User: How does a binder grip a surface where small hydrophobic side chains and a phenylalanine lie among charged aspartates and lysines? My target is the macro domain of avian infectious bronchitis virus replicase polyprotein 1ab, and I have a 76-residue minibinder.

Target: VKPATCEKPKFLEYKTCVGDLAVVIAKALDEFKEFCIVNAANEHMSHGGGVAKAIADFCGPDFVEYCADYVKKHGPQQKLVTPSFVKGIQCVNNVVGPRHGDSNLREKLVAAYKSVLVGGVVNYVVPVLSSGIFGVDFKISIDAMREAFKGCAIRVLLFSLSQEHIDYFDATCKQKT

Starting binder: SVSNRAVDAMAGMSGEEVRARYGAEFEEFVREYPLGLEHLGFDLSKTPAESWDKISKADKSIAARAFLAWLKQKAQ

Backbone model:
Amino acid sequence: VKPATCEKPKFLEYKTCVGDLAVVIAKALDEFKEFCIVNAANEHMSHGGGVAKAIADFCGPDFVEYCADYVKKHGPQQKLVTPSFVKGIQCVNNVVGPRHGDSNLREKLVAAYKSVLVGGVVNYVVPVLSSGIFGVDFKISIDAMREAFKGCAIRVLLFSLSQEHIDYFDATCKQKT
Amino acid sequence: SVSNRAVDAMAGMSGEEVRARYGAEFEEFVREYPLGLEHLGFDLSKTPAESWDKISKADKSIAARAFLAWLKQKAQ
């Protein structure tokens, strides 16, 4: 039996996974037991494509309805923390990153990544924000993530469908040592 | 990419049907992610089929989606 990972780590820890979201979640459930998942969302929380659609499909109709009802009542959101309705997924951090063509991409991405941190949560499953449909260079996003989480005592499982994204992360991690 | 139809079909199976259809691959999946499946209600002292019969339809759907995605990736 693997040790529980509810306790705060001493230092920021990264793990990676290339694969379909459902496999990433299986790995996260096994390694962390409980975690928050970060969703690369749009302001309407409509979850129609990319990582957002994958998360919505995994979490199911209660999650979709919750998001839709919230936006109907409160209007578009730049960030929305919601239930997942899935054992082991403590919450979904729905975060809107910048789009290709926006100014100050790195600063906006650093702010977006920082916004995902939730008190009492130490394990996070994190996509490469804005690198899919939103069209932002994945290198900018990964660099921003590393800046945003610097000094945080959390565990991150960074995931992508793209081995190239994970290779870049790994390469820049070694250079930083 | 795993269709909702495929997930619903597997989630509707009994443990014996899962064993008959997916056999060694499902057992391998449980061995790969034992703690995650235990969190979904699998009892690791029992067979995967026995555990499957005891968990809710919602938890079966979670496990099925993960397993079918894993199987697809493995098959490439």
């Amino acid at each position: 039996v693997k040790p529980a990972t509810c306790e705060k780590p001493k230092f920021l820890e990264y793990k990676t996974c290339v694969g379909d979201l459902a496999v990433v979640i299986a790995k996260a459930l096994d390694e962390f037991k409980e975690f928050c998942i970060v969703n690369a969302a749009n302001e309407h929380m409509s979850h129609g494509g990319g990582v957002a659609k994958a998360i919505a499909d995994f979490c199911g109709p209660d999650f979709v309805e919750y998001c839709a009802d919230y936006v109907k009542k409160h209007g578009p959101q730049q960030k929305l923390v919601t239930p997942s309705f899935v054992k082991g997924i403590q919450c979904v951090n729905n975060v809107v990153g910048p789009r290709h063509g926006d100014s100050n991409l790195r600063e906006k991405l650093v702010a977006a990544y920082k916004s995902v941190l939730v008190g009492g949560v130490v394990n996070y499953v994190v996509p490469v924000l804005s690198s899919g449909i939103f069209g932002v260079d994945f290198k900018i996003s990964i660099d921003a993530m590393r800046e945003a989480f610097k000094g945080c005592a959390i565990r991150v499982l960074l995931f992508s469908l793209s081995q190239e994204h994970i290779d870049y992360f790994d390469a820049t991690c070694k250079q930083k040592t | 990419s795993v269709s909702n139809r495929a997930v619903d079909a597997m989630a509707g199976m009994s443990g014996e049907e899962v064993r008959a259809r997916y056999g060694a691959e499902f057992e391998e999946f449980v061995r790969e992610y034992p703690l995650g499946l235990e969190h979904l209600g699998f009892d690791l002292s029992k067979t995967p089929a026995e555990s499957w019969d005891k968990i809710s339809k919602a938890d079966k759907s979670i496990a099925a989606r993960a397993f079918l995605a894993w199987l697809k990736q493995k098959a490439q």

Expert: It has to cover nonpolar surface without stranding polar groups away from water. All structures and binding changes here are computed, not measured. Each round is compared with the best design so far, the reference.

User: Binder Gly36, in helix 3, makes a backbone hydrogen bond to target Asp30, while Ala66, in helix 5, grazes target Ala22, Val23 and Ala26. G36M with A66I would impair predicted recognition. True?

Expert: Not true; predicted recognition improves, and both substitutions enter the reference. Met36 keeps the bond and rests against target Ala26, Leu29 and Asp30, while Ile66 meets Ala26 and Phe58. Binder Tyr33 loses target Lys27. The larger side chains probably fill gaps, though neither earns separate credit.

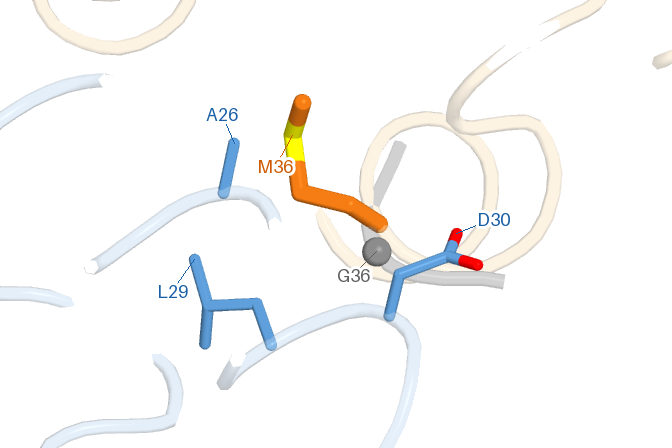
G36M, with the old side chain gray, the new one orange, and target Ala26, Leu29 and Asp30 blue. Only one of the repeated predictions is pictured each time, with dashes for its possible hydrogen bonds; some don't hold up in repeat predictions, and the text doesn't count them.

User: Binder Ala69 skims target Asp20, Ala22 and Val23. Does A69W retain less predicted affinity?

Expert: Yes, far less is predicted, and no reliable pose emerges. Tryptophan may be too bulky here.

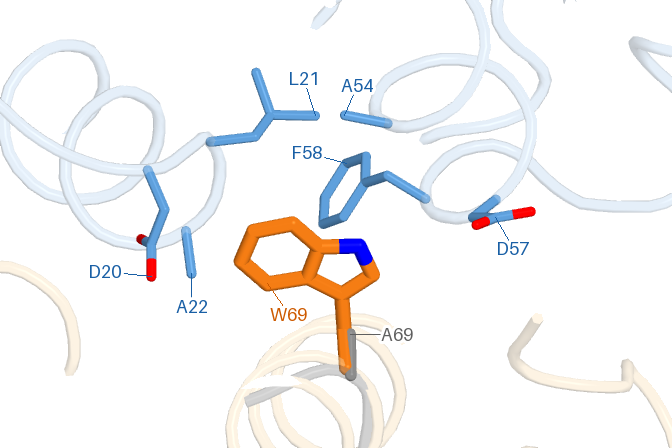
A69W, with the old binder overlaid on the new pose, near target Asp20, Ala22 and Phe58.

User: Binder Trp70 only brushes target Val23. How would W70I change the interaction?

Expert: It is expected to weaken it. Ile70 still brushes Val23, but despite gains elsewhere, binder Ile62 loses target Val86 and binder Gln73 loses its hydrogen bond to the target's Asp20 backbone. Tryptophan may help position helix 5.

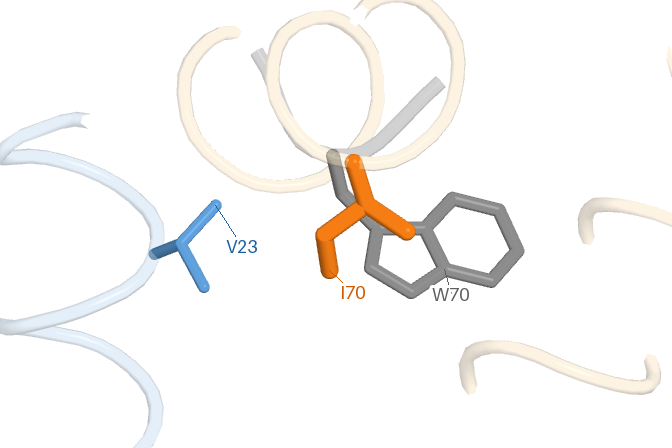
W70I beside target Val23.

User: Binder Leu35 lies against target Asp30 and bonds to it through the backbone. What is the expected outcome of L35H?

Expert: Likely improved binding, so His35 joins the reference. It makes the same contacts, which leaves the gain unexplained.

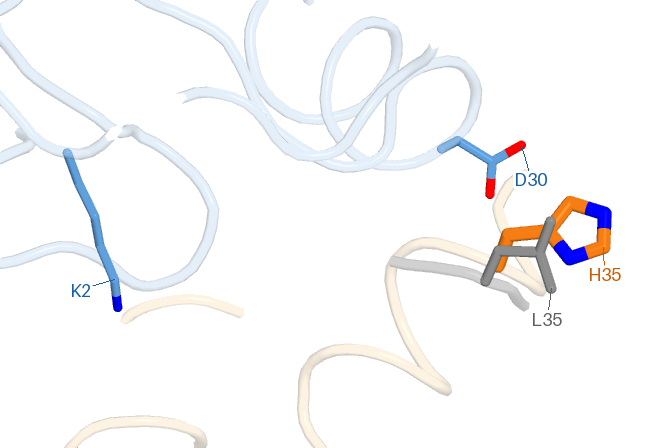
L35H beside target Lys2 and Asp30.

User: Binder Glu32 hardly reaches target Asp30. E32K would impair predicted recognition. True?

Expert: True, predicted recognition suffers. Lys32 stays just as peripheral, and binder Met36 loses target Ala26. An opposite charge apparently offers little without close pairing.

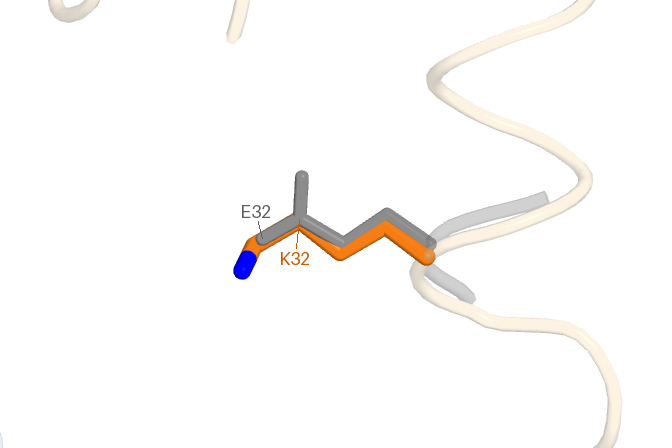
E32K, with no target residue near enough to draw.

User: Binder Met36 touches target Ala26, Leu29 and Asp30, Trp70 grazes target Val23, and Gln73 bonds to target Asp20. Do M36L, W70S and Q73R together leave less predicted affinity?

Expert: Yes, much less is predicted. With no dependable pose and three substitutions at once, the cause stays open.

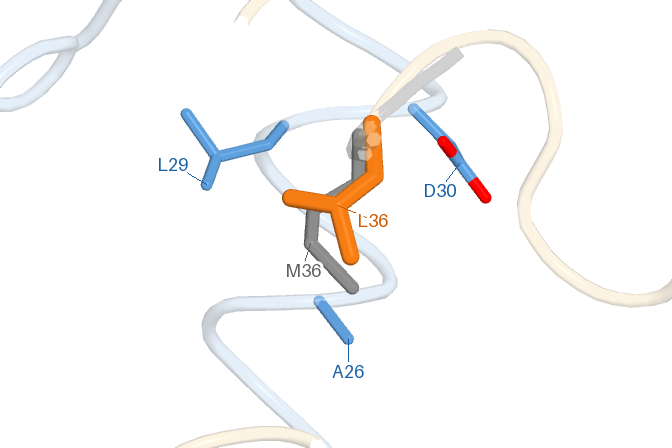
M36L beside target Ala26, Leu29 and Asp30.

User: With His35 in place, binder Trp70 still skims target Val23. How would W70I change the interaction now?

Expert: The modelled interaction again weakens. Ile70 keeps the faint contact, and binder Gln73 again loses its bond to target Asp20, supporting an indirect role for tryptophan.

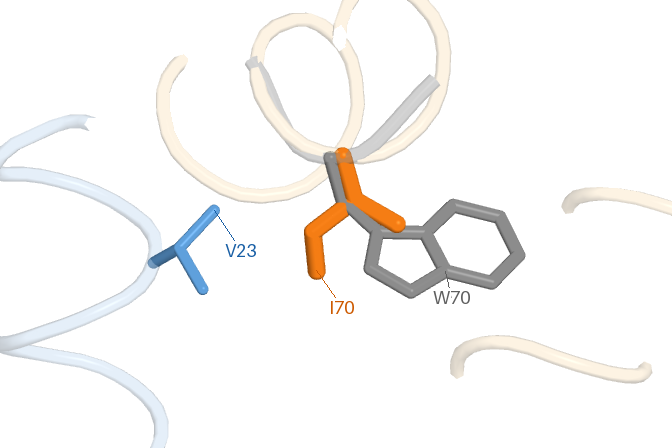
W70I near target Val23.

User: In helix 3, binder Tyr33 covers target Ala26 and Asp30, Pro34 grazes that aspartate, and His39 meets target Lys87. What is expected of Y33W, P34K and H39L?

Expert: Likely improved binding, and all three are carried forward. Trp33 adds target Lys27, Lys34 has no lasting contact, and Leu39 settles on target Leu29. Broader nonpolar coverage plausibly helps, though no substitution is isolated.

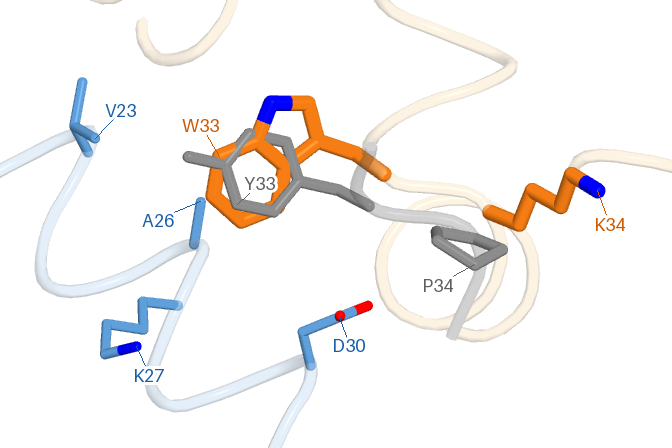
Y33W and P34K beside target Val23, Ala26, Lys27 and Asp30.

User: Binder Asp59, in helix 5, forms a salt bridge with target Lys87. D59N would impair predicted recognition. True?

Expert: True, and the predicted loss is large. Asn59 has no steady partner, and binder Arg65 loses its hydrogen bond to the target's Asp57 backbone. The negative charge probably helps anchor this version of the interface.

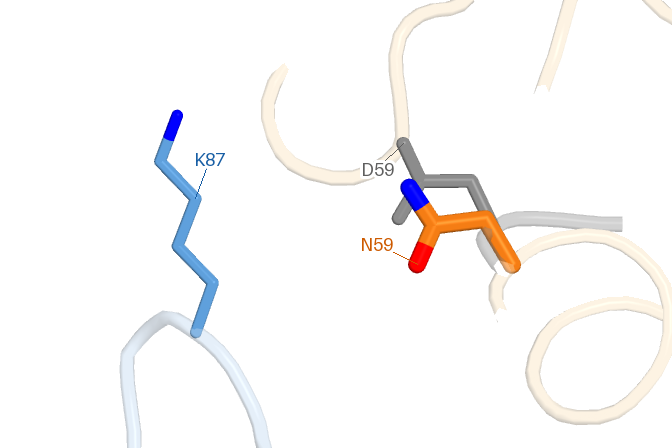
D59N beside target Lys87.

User: Binder Ile62 sits against target Phe58 and Val86. Does I62R retain less predicted affinity?

Expert: No, it is predicted to hold more, and becomes the reference. Arg62 keeps both contacts and hydrogen-bonds to the backbone of target Phe58, Cys59 and Phe85. Its hydrocarbon stem likely stands in for isoleucine while its tip satisfies carbonyl oxygens.

Binder Arg65 gains target Ala22 but loses its bond to Asp57. Binder Asp59 also loses its salt bridge, so that pairing appears dispensable in this arrangement.

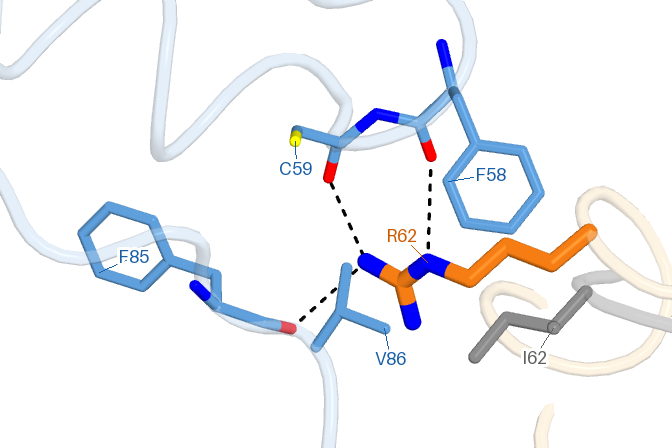
I62R beside target Phe58, Cys59, Phe85 and Val86.

User: Binder Arg65 contacts target Ala22, Asp57 and Phe58; Ile66 contacts target Ala22, Ala26 and Phe58; Gln73 engages target Asp20 and Val23. How would R65Y, I66V and Q73R change the interaction?

Expert: They are predicted to weaken it greatly. No trustworthy pose remains, so contacts cannot apportion the loss.

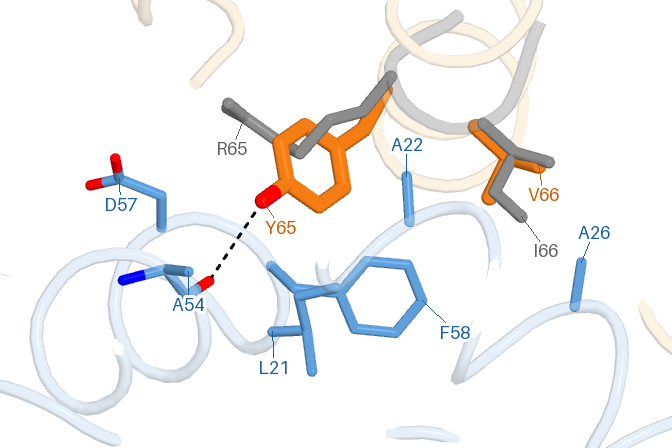
R65Y and I66V near target Ala22, Ala26, Asp57 and Phe58.

User: Binder Trp33 lies over target Ala26 and Lys27. What is the expected outcome of W33F?

Expert: Likely comparable to the reference, which keeps Trp33. Phe33 holds both contacts, so a smaller ring seems sufficient. New backbone hydrogen bonds, from binder Ser1 to target Asp20 and from binder Lys34 and His35 to target Asp30, bring no clear benefit.

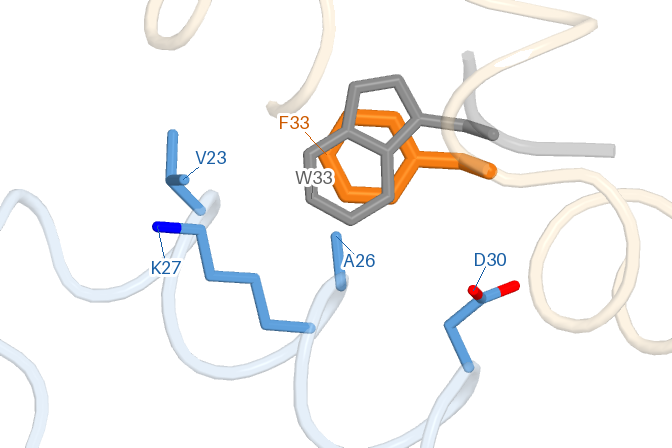
W33F beside target Val23, Ala26, Lys27 and Asp30.

User: Binder Arg65 rests on target Ala22, Asp57 and Phe58. R65Y alone would impair predicted recognition. True?

Expert: True, predicted recognition falls sharply. Tyr65 touches the same residues and binder Ser1 gains a bond to target Asp20, so contacts don't explain it. Losing positive charge beside target Asp57 is one possibility.

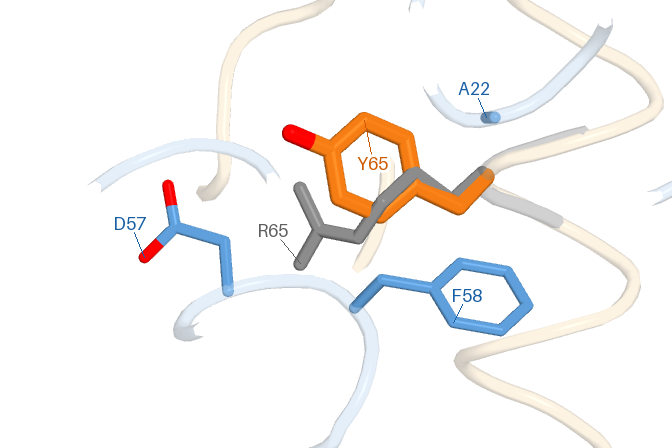
R65Y beside target Ala22, Asp57 and Phe58.

User: Binder Trp33 meets target Ala26 and Lys27, His35 meets target Asp30, and Leu39 meets target Leu29. Do W33F, H35K and L39A leave less predicted affinity?

Expert: Yes, less is predicted. Phe33 keeps only Ala26, Lys35 stays on Asp30, and Ala39 leaves Leu29, merely grazing target Lys87. Thinner coverage by helix 3 may contribute.

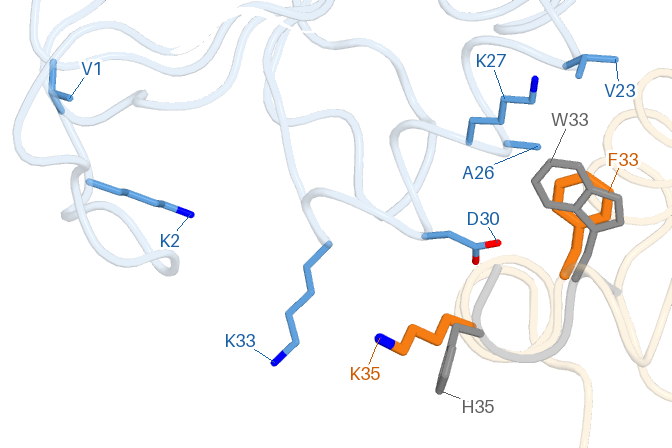
W33F and H35K near target Ala26, Lys27, Asp30 and Lys33.

User: Binder Ala69 now sits against target Asp20. How would A69N change the interaction?

Expert: It is expected to weaken it, although Asn69 keeps the contact and both it and binder Ser1 hydrogen-bond to Asp20. Together with A69W, this suggests limited room.

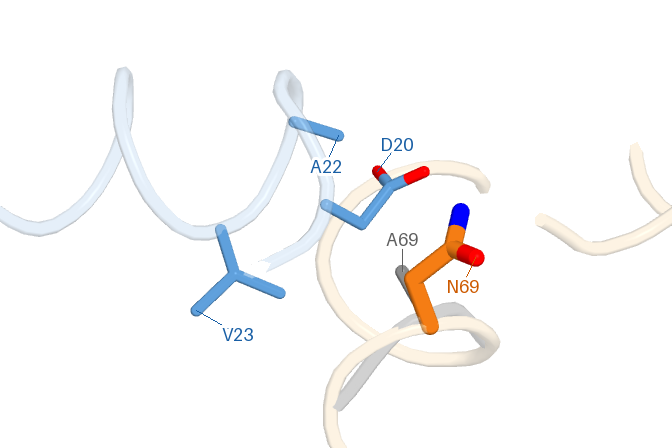
A69N beside target Asp20, Ala22 and Val23.

User: Binder Trp33 covers target Ala26 and Lys27, Lys34 has no steady partner, and Leu39 touches target Leu29. What is expected of W33F, K34P and L39A?

Expert: Likely comparable binding, so the reference stands. Phe33 covers target Ala26, Lys27 and Asp30, Pro34 grazes Asp30, and Ala39 grazes Lys87. Binder His35 gains a backbone bond to Asp30. Since W33F and L39A are tolerated here, H35K may explain the earlier loss, unless Pro34 compensates.

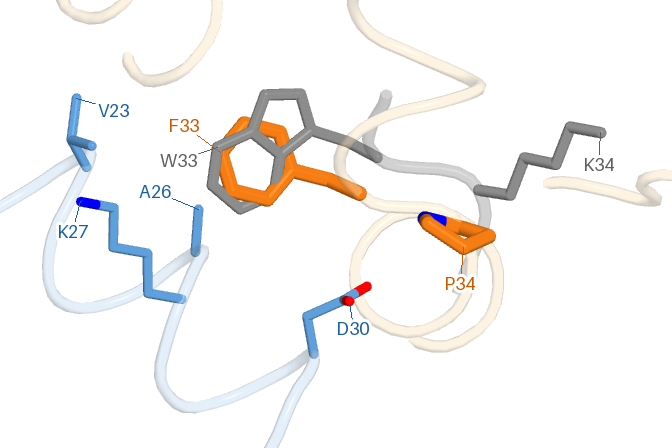
W33F and K34P beside target Val23, Ala26, Lys27 and Asp30.

User: Which design is best overall?

Expert: The one carrying Y33W, P34K, L35H, G36M, H39L, I62R and A66I. Its predicted binding is far better than the starting design's, with a confidently modelled interface.

Final binder: SVSNRAVDAMAGMSGEEVRARYGAEFEEFVREWKHMLELLGFDLSKTPAESWDKISKADKSRAARIFLAWLKQKAQ

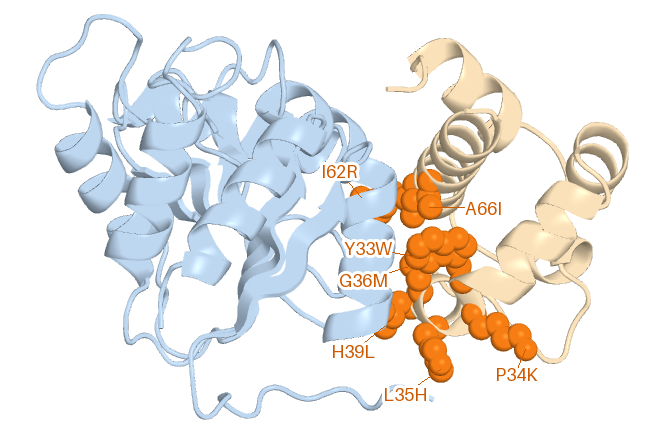
The final complex, with the target pale blue, the binder pale orange and substituted side chains as orange spheres.

User: What does this target want from a binder?

Expert: The predictions favor nonpolar coverage from two helices. On binder helix 3, that means an aromatic ring at 33 and methionine at 36, over target Ala26 and its neighbors. Histidine is favored at 35, beside target Asp30, while 34 and 39 look more permissive.

On helix 5, they favor Ile66 against target Phe58, Arg62 reaching the target backbone, and Arg65 beside target Asp57. A small Ala69 suits the space by target Asp20, whose backbone bonds to binder Gln73.

They disfavor enlarging binder Ala69, putting tyrosine at 65 or lysine at 32, and replacing Trp70 despite its faint contact. Neutralizing binder Asp59 is also costly, at least before Arg62 is present.